# Swapping side chains on a minibinder for a YCII-related protein

The surface this binder covers spans helices, strands and loops of a YCII-related domain-containing protein from the Terrabacteria group. It mixes aromatic and aliphatic side chains with charged ones. The binder is a helical miniprotein of 75 residues.

Target sequence, possibly one domain of the full protein: MKYVLMFVDSPQFAADLAAMDEPERNRAYARVQQWFADHHDKVTHHAYLMPPDTATTLRLDRGEPLVSDGPFVEGKEVVSGYAEIEVANLDEALRVASSWPACPVVEIRPIAG

Starting binder: STFSRVERFAREAMRRALEAQRRDGLSRKELMILAYELFAERVREEFGREPTDEEKFAFLVAARVMRRPEAEAAQ

All structures and outcomes here are computed rather than measured, with binding predicted from how a model scores the interface. Each mutant is made from the best design so far and compared with it. Residues belong to the binder unless they are assigned to the target.

## 1. F3L

F3, in helix 1, rests against target Y29; what happens with leucine there? Predicted affinity holds about level, and the swap is not kept. L3 still meets target Y29, suggesting that this contact does not require a ring.

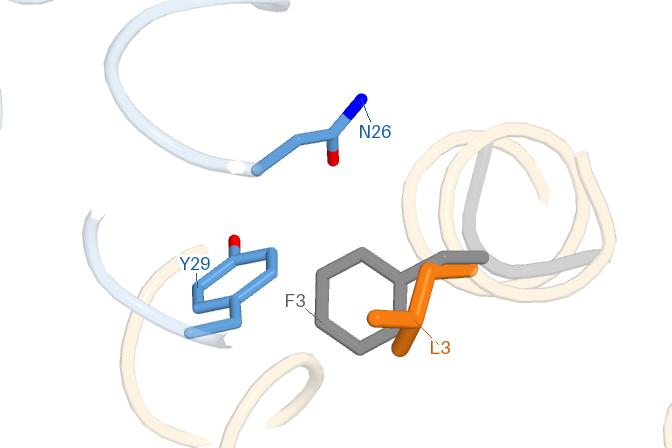
F3L near target N26 and Y29, with the old side chain gray, the new one orange and target residues blue. Only one of the repeated predictions is pictured each time, with dashes for its possible hydrogen bonds; the text counts only contacts that most of the models share.

## 2. R67M

Loop residue R67 forms a salt bridge with target D53; how does uncharged methionine compare? The score hardly separates the two, so R67 stays. M67 only grazes target D53, which implies that the bridge adds little net benefit.

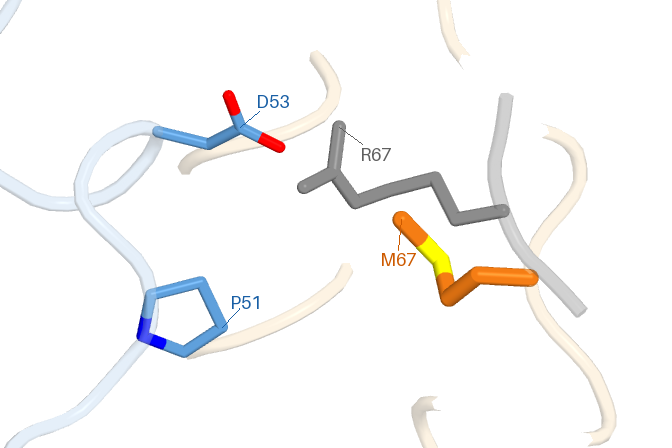
R67M beside target P51 and D53.

## 3. F59M

What follows when F59, which lies against target M50 from helix 3, becomes methionine? The swap is predicted to impair binding and is dropped. The mutant cannot be placed reliably on the target, so its contacts are unknown. The rigid ring may support the binder's own shape as well as touching the target.

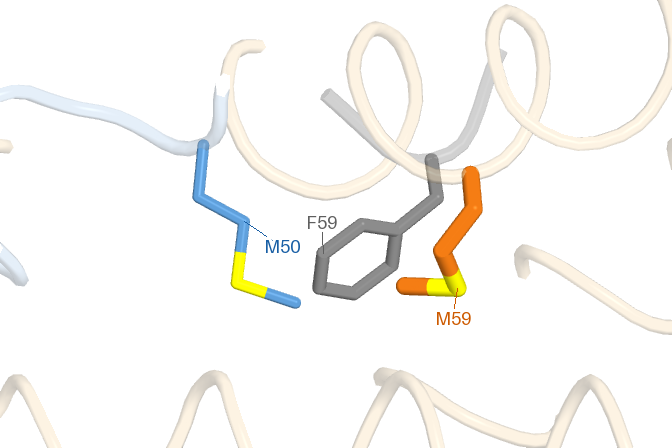
F59M with target M50.

## 4. F3V

How does small, branched valine fare in place of F3, next to target Y29? This mutant scores much like the starting design, and F3 remains. V3 still reaches target Y29, while E7 loses its packing against target R25. Position 3 appears tolerant of smaller hydrophobic residues.

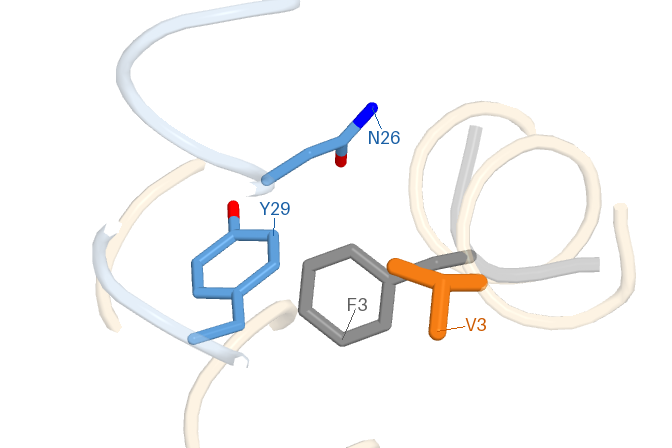
F3V near target N26 and Y29.

## 5. L60Y

L60, in helix 3, touches target Y48 and M50; what does tyrosine do here? Predicted affinity falls, and leucine stays. No dependable binding arrangement emerges, but a plausible reason is that the large ring needs more room than this spot offers.

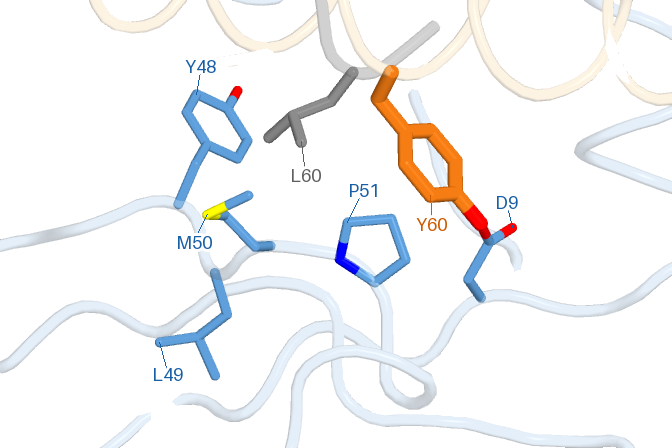
L60Y among target D9, Y48, L49, M50 and P51.

## 6. F57K

F57, also in helix 3, sits among target Y29, V32 and Y48; what if it becomes lysine? The mutant is inferior by the score and is set aside. Its position on the target is uncertain. Burying a charge among these largely nonpolar side chains is probably costly.

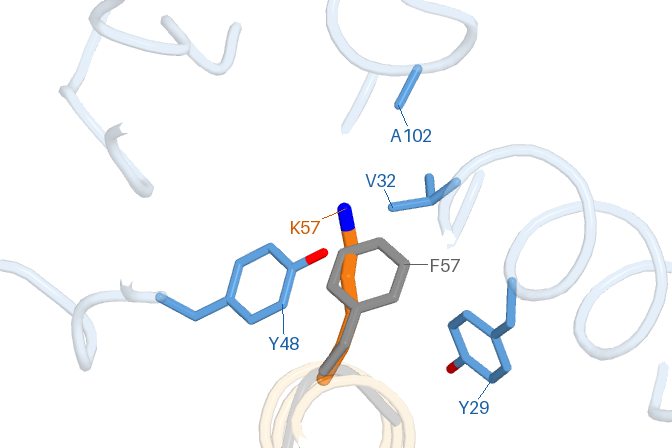
F57K with target Y29, V32, Y48 and A102.

## 7. F57Y

And what if tyrosine replaces F57 against the same target residues, Y29, V32 and Y48? Predicted affinity rises, making this the best design so far. Y57 keeps all these partners, so the contacts alone do not explain the gain. Unlike lysine, it offers a sizeable uncharged surface, which likely suits the site.

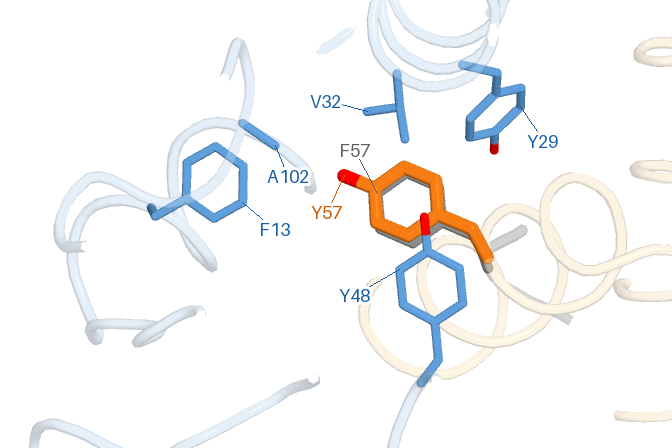
F57Y among target F13, Y29, V32, Y48 and A102.

## 8. Y36F

Y36, in helix 2, just brushes target M50; does removing its hydroxyl matter? Predicted binding is essentially unchanged, and Y36 is retained. F36 makes the same faint contact, while R64 loses touch with target L17. The hydroxyl seems to contribute little.

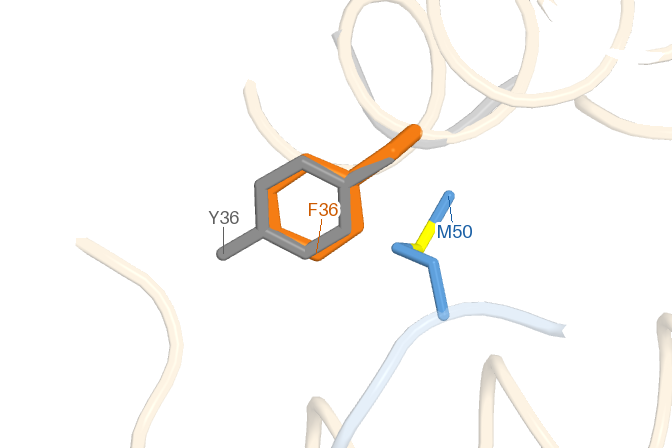
Y36F beside target M50.

## 9. K29R+D53E+Y57V

K29, in helix 2, touches target T54, hydrogen-bonds to target T56 and forms a salt bridge with target D69. In helix 3, the binder's D53 touches and hydrogen-bonds to target H46, while Y57 meets target Y29, V32 and Y48. What happens when they become arginine, glutamate and valine, respectively?

Predicted affinity falls sharply, and none of the swaps is kept. The model finds no trustworthy placement for this mutant. K29R and D53E preserve charge, so the loss of bulk at 57 is a reasonable suspect, but the effects cannot be separated.

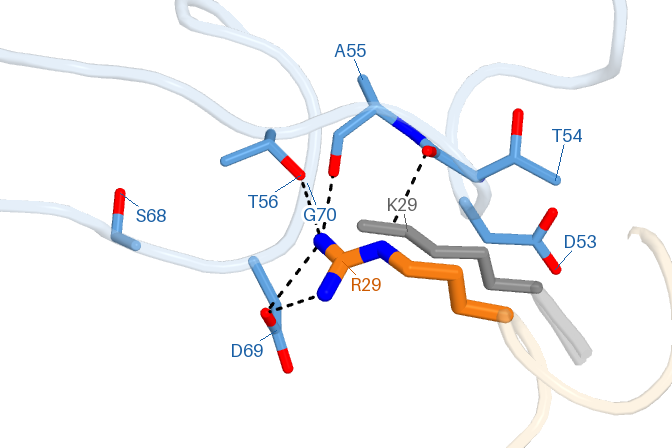
K29R near target T54, A55, T56 and D69.

## 10. D53F

The binder's D53 leans on target H46 and hydrogen-bonds to it; how does phenylalanine compare? This mutant is far superior by the score and becomes the best design so far.

F53 nestles among target F7, V32, F36, H46, A47, Y48 and W100. Filling this aromatic-rich pocket probably buries much more nonpolar surface, and it avoids the cost of stripping water from a carboxylate. Elsewhere, S1 and F3 gain contacts with target N26, and E54 with target V32. L60, V61 and R64 lose theirs with target M50, Y29 and L17, respectively.

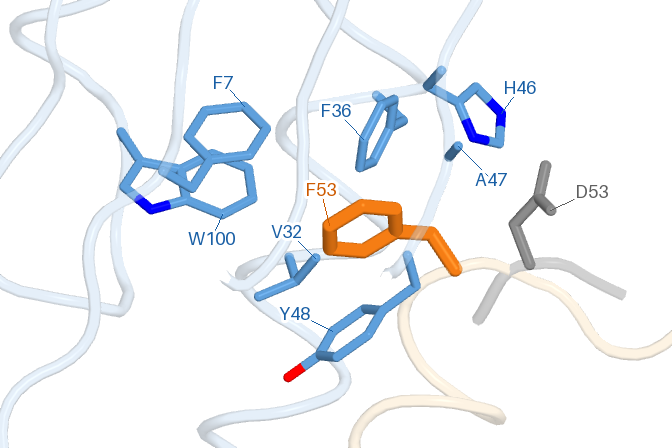
D53F among target F7, V32, F36, H46, A47, Y48 and W100.

## 11. V65L

V65, late in helix 3, touches target A18; what does the longer leucine change? The score barely moves, so valine stays. L65 has the same partner, while V61 regains target Y29 and M32 loses target P51. The extra carbon apparently finds little more to cover.

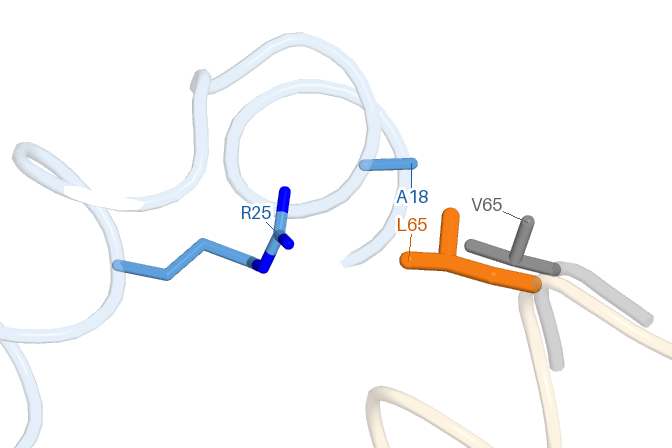
V65L near target A18 and R25.

## 12. L60T

L60 now lies against target Y48 and P51; what is the effect of smaller, polar threonine? The swap is predicted to improve binding and is carried forward. T60 keeps both partners and adds a hydrogen bond to target Y48, and F59 comes into contact with target M50. Taken with the tyrosine result, this suggests that a compact side chain fits best, with possible help from the hydrogen bond.

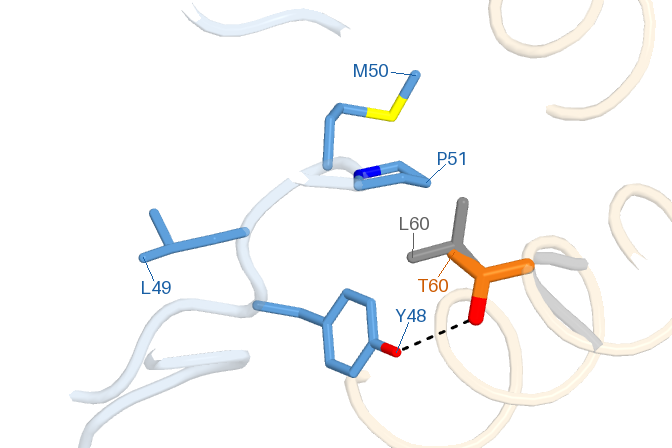
L60T with target Y48, L49, M50 and P51.

## 13. R64M

R64, in helix 3, rests on target A14; what if methionine takes its place? Predicted affinity stays about the same, and R64 remains. M64 touches target P51 instead. The contact of F59 with target M50 and the hydrogen bond from T60 to target Y48 both disappear, hinting that neither is essential.

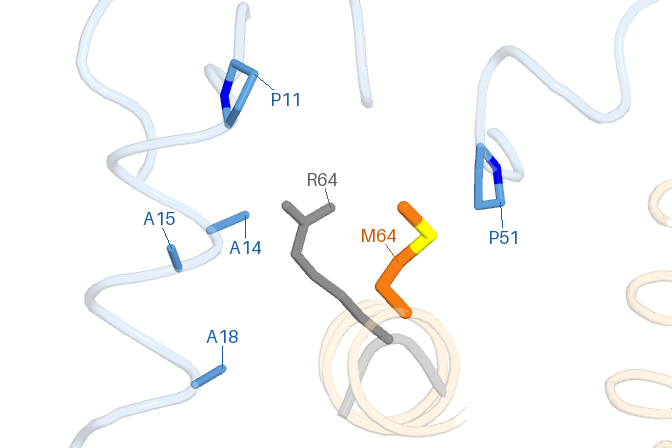
R64M near target P11, A14, A15, A18 and P51.

## 14. F3L+E7Q+Y57I

F3 now touches target N26, Y29, A30 and Q33. E7, in helix 1, forms a salt bridge with target R25 and a hydrogen bond with target Y29, but sits near the like charge of target E22. Y57 contacts target L17, Y29, V32, Y48 and A102. How do leucine, glutamine and isoleucine fare in their places?

Together they are predicted to impair binding, and all are discarded. L3 loses target Q33. Q7 still touches target Y29 and hydrogen-bonds to target R25 and N26, but has no salt bridge. I57 no longer reaches target L17 or A102. Since F3L alone is neutral in the starting design, the lost bridge or the branched residue at 57 is the likelier cause, though neither is isolated.

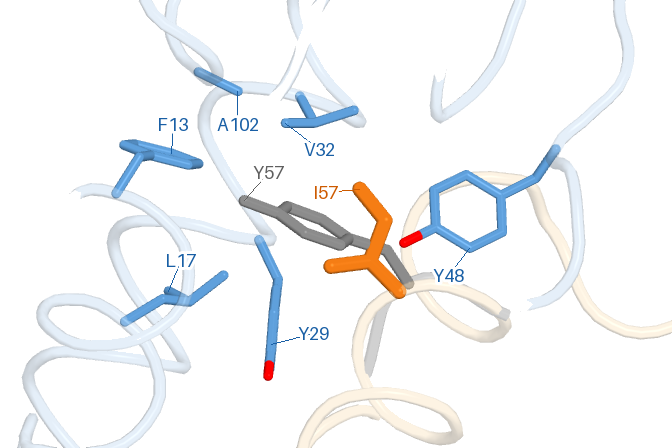
Y57I among target L17, Y29, V32, Y48 and A102.

## 15. K56E

K56, in helix 3, lies along target Y48; does reversing its charge matter? The two designs are comparable by the score, so K56 stays. E56 also lies against target Y48, while R64 loses target A14. The contact at 56 probably uses the carbon stem that both side chains have.

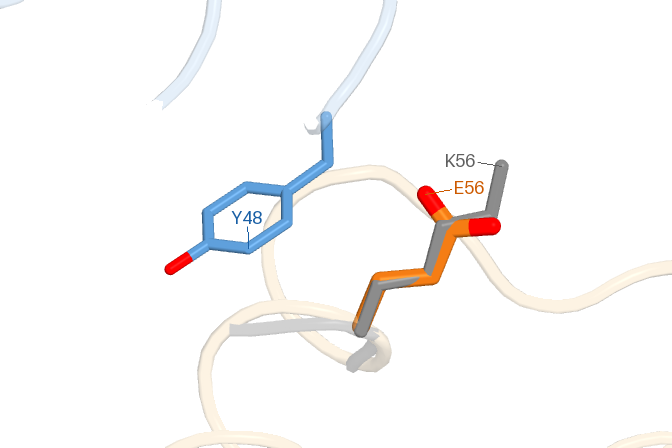
K56E beside target Y48.

## 16. Y57M+V65R+R68K

Y57 contacts target L17, Y29, V32, Y48 and A102, V65 touches target A18, and loop residue R68 skims target A15 and A18. What comes of swapping them for methionine, arginine and lysine?

Predicted affinity rises, and all three swaps enter the best design so far. M57 holds on to target Y29, V32 and Y48. R65 hydrogen-bonds to the backbone of target A18 and lies against target A18 and R25, despite the latter's like charge. K68 makes no lasting contact, and R64 gains target A18. Flexible methionine may mold into the space left by the ring while arginine adds reach, but no single swap can take the credit.

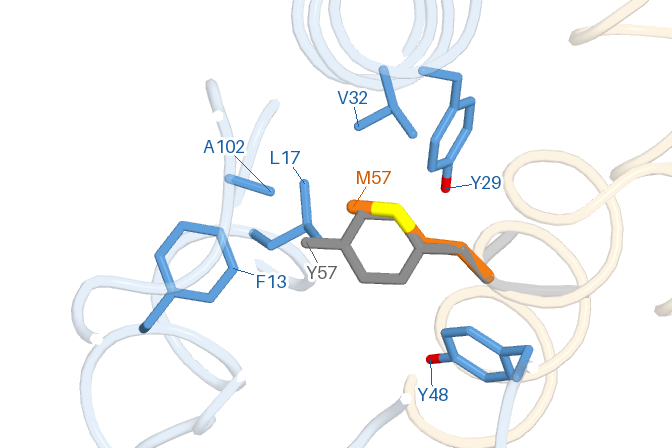
Y57M among target L17, Y29, V32, Y48 and A102.

## 17. M57V

M57 sits against target Y29, V32 and Y48; what does valine do here on its own? The mutant is far inferior by the score, and methionine stays. V57 touches target Y29 and Y48 but misses target V32, and R64 loses target A14 and A18. Valine is probably too short, and branching close to the backbone also suits helices poorly. This agrees with the earlier combined mutants carrying valine or isoleucine at 57.

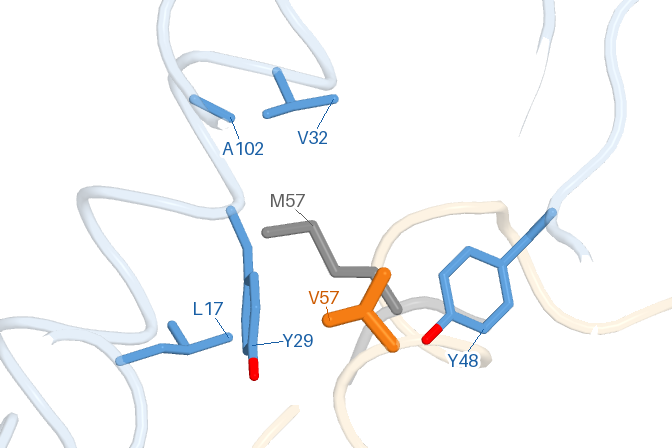
M57V with target L17, Y29, V32, Y48 and A102.

## 18. E41R

E41, in helix 2, has no consistent partner on the target; what happens when it becomes arginine? Predicted binding shows no clear change, and the swap is not kept. R41 likewise stays out of the interface, which probably explains the result, although E54 picks up a contact with target Y29.

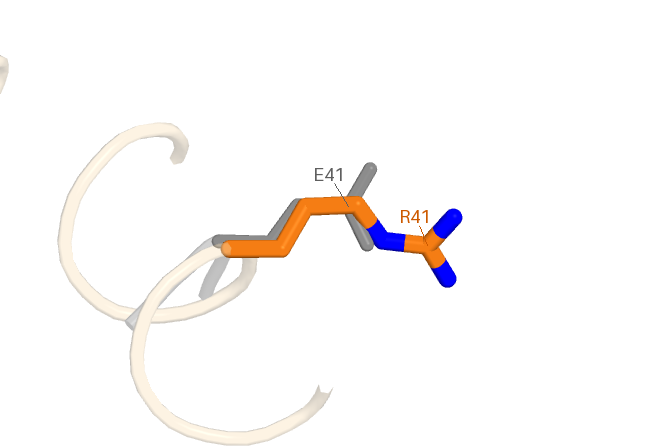
E41R, with no target residue close enough to be drawn.

## What this target wants from a binder

The best design overall is mutant 16. It differs from the start by D53F+F57M+L60T+V65R+R68K, is far superior to it by the score, and has a confidently predicted interface.

Final binder: STFSRVERFAREAMRRALEAQRRDGLSRKELMILAYELFAERVREEFGREPTFEEKMAFTVAARRMRKPEAEAAQ

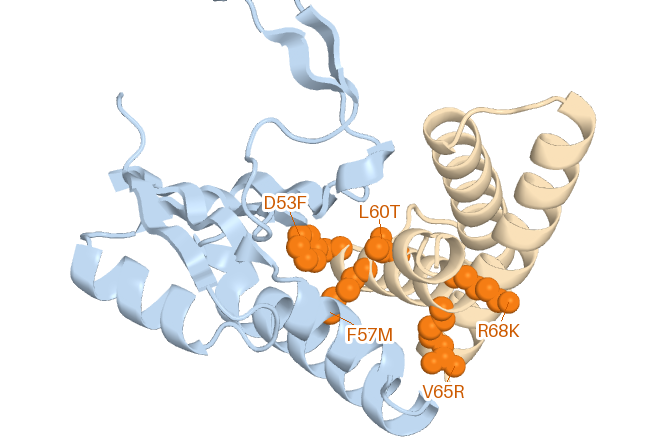
The final complex, with the target pale blue, the binder pale orange and side chains that differ from the start as orange spheres.

The predictions favor an interface carried by helix 3. The largest gain comes from phenylalanine at binder position 53, in the pocket that includes target F7, V32, F36, Y48 and W100. Position 57 does best with an uncharged side chain long enough to span target Y29, V32 and Y48, such as tyrosine or, alongside V65R+R68K, methionine. Position 60 favors compact threonine beside target Y48 and P51, although its hydrogen bond is absent from the final model. Arginine at 65 reaches the backbone of target A18, but its separate value is untested.

Around this center, E7 and K29 keep salt bridges with target R25 and D69, and neither is tested alone. Positions 3, 36, 41, 56, 64 and 67 tolerate the single swaps tried. The predictions argue against lysine or short, branched residues at 57, a bulky tyrosine at 60, and trading the ring at 59 for methionine.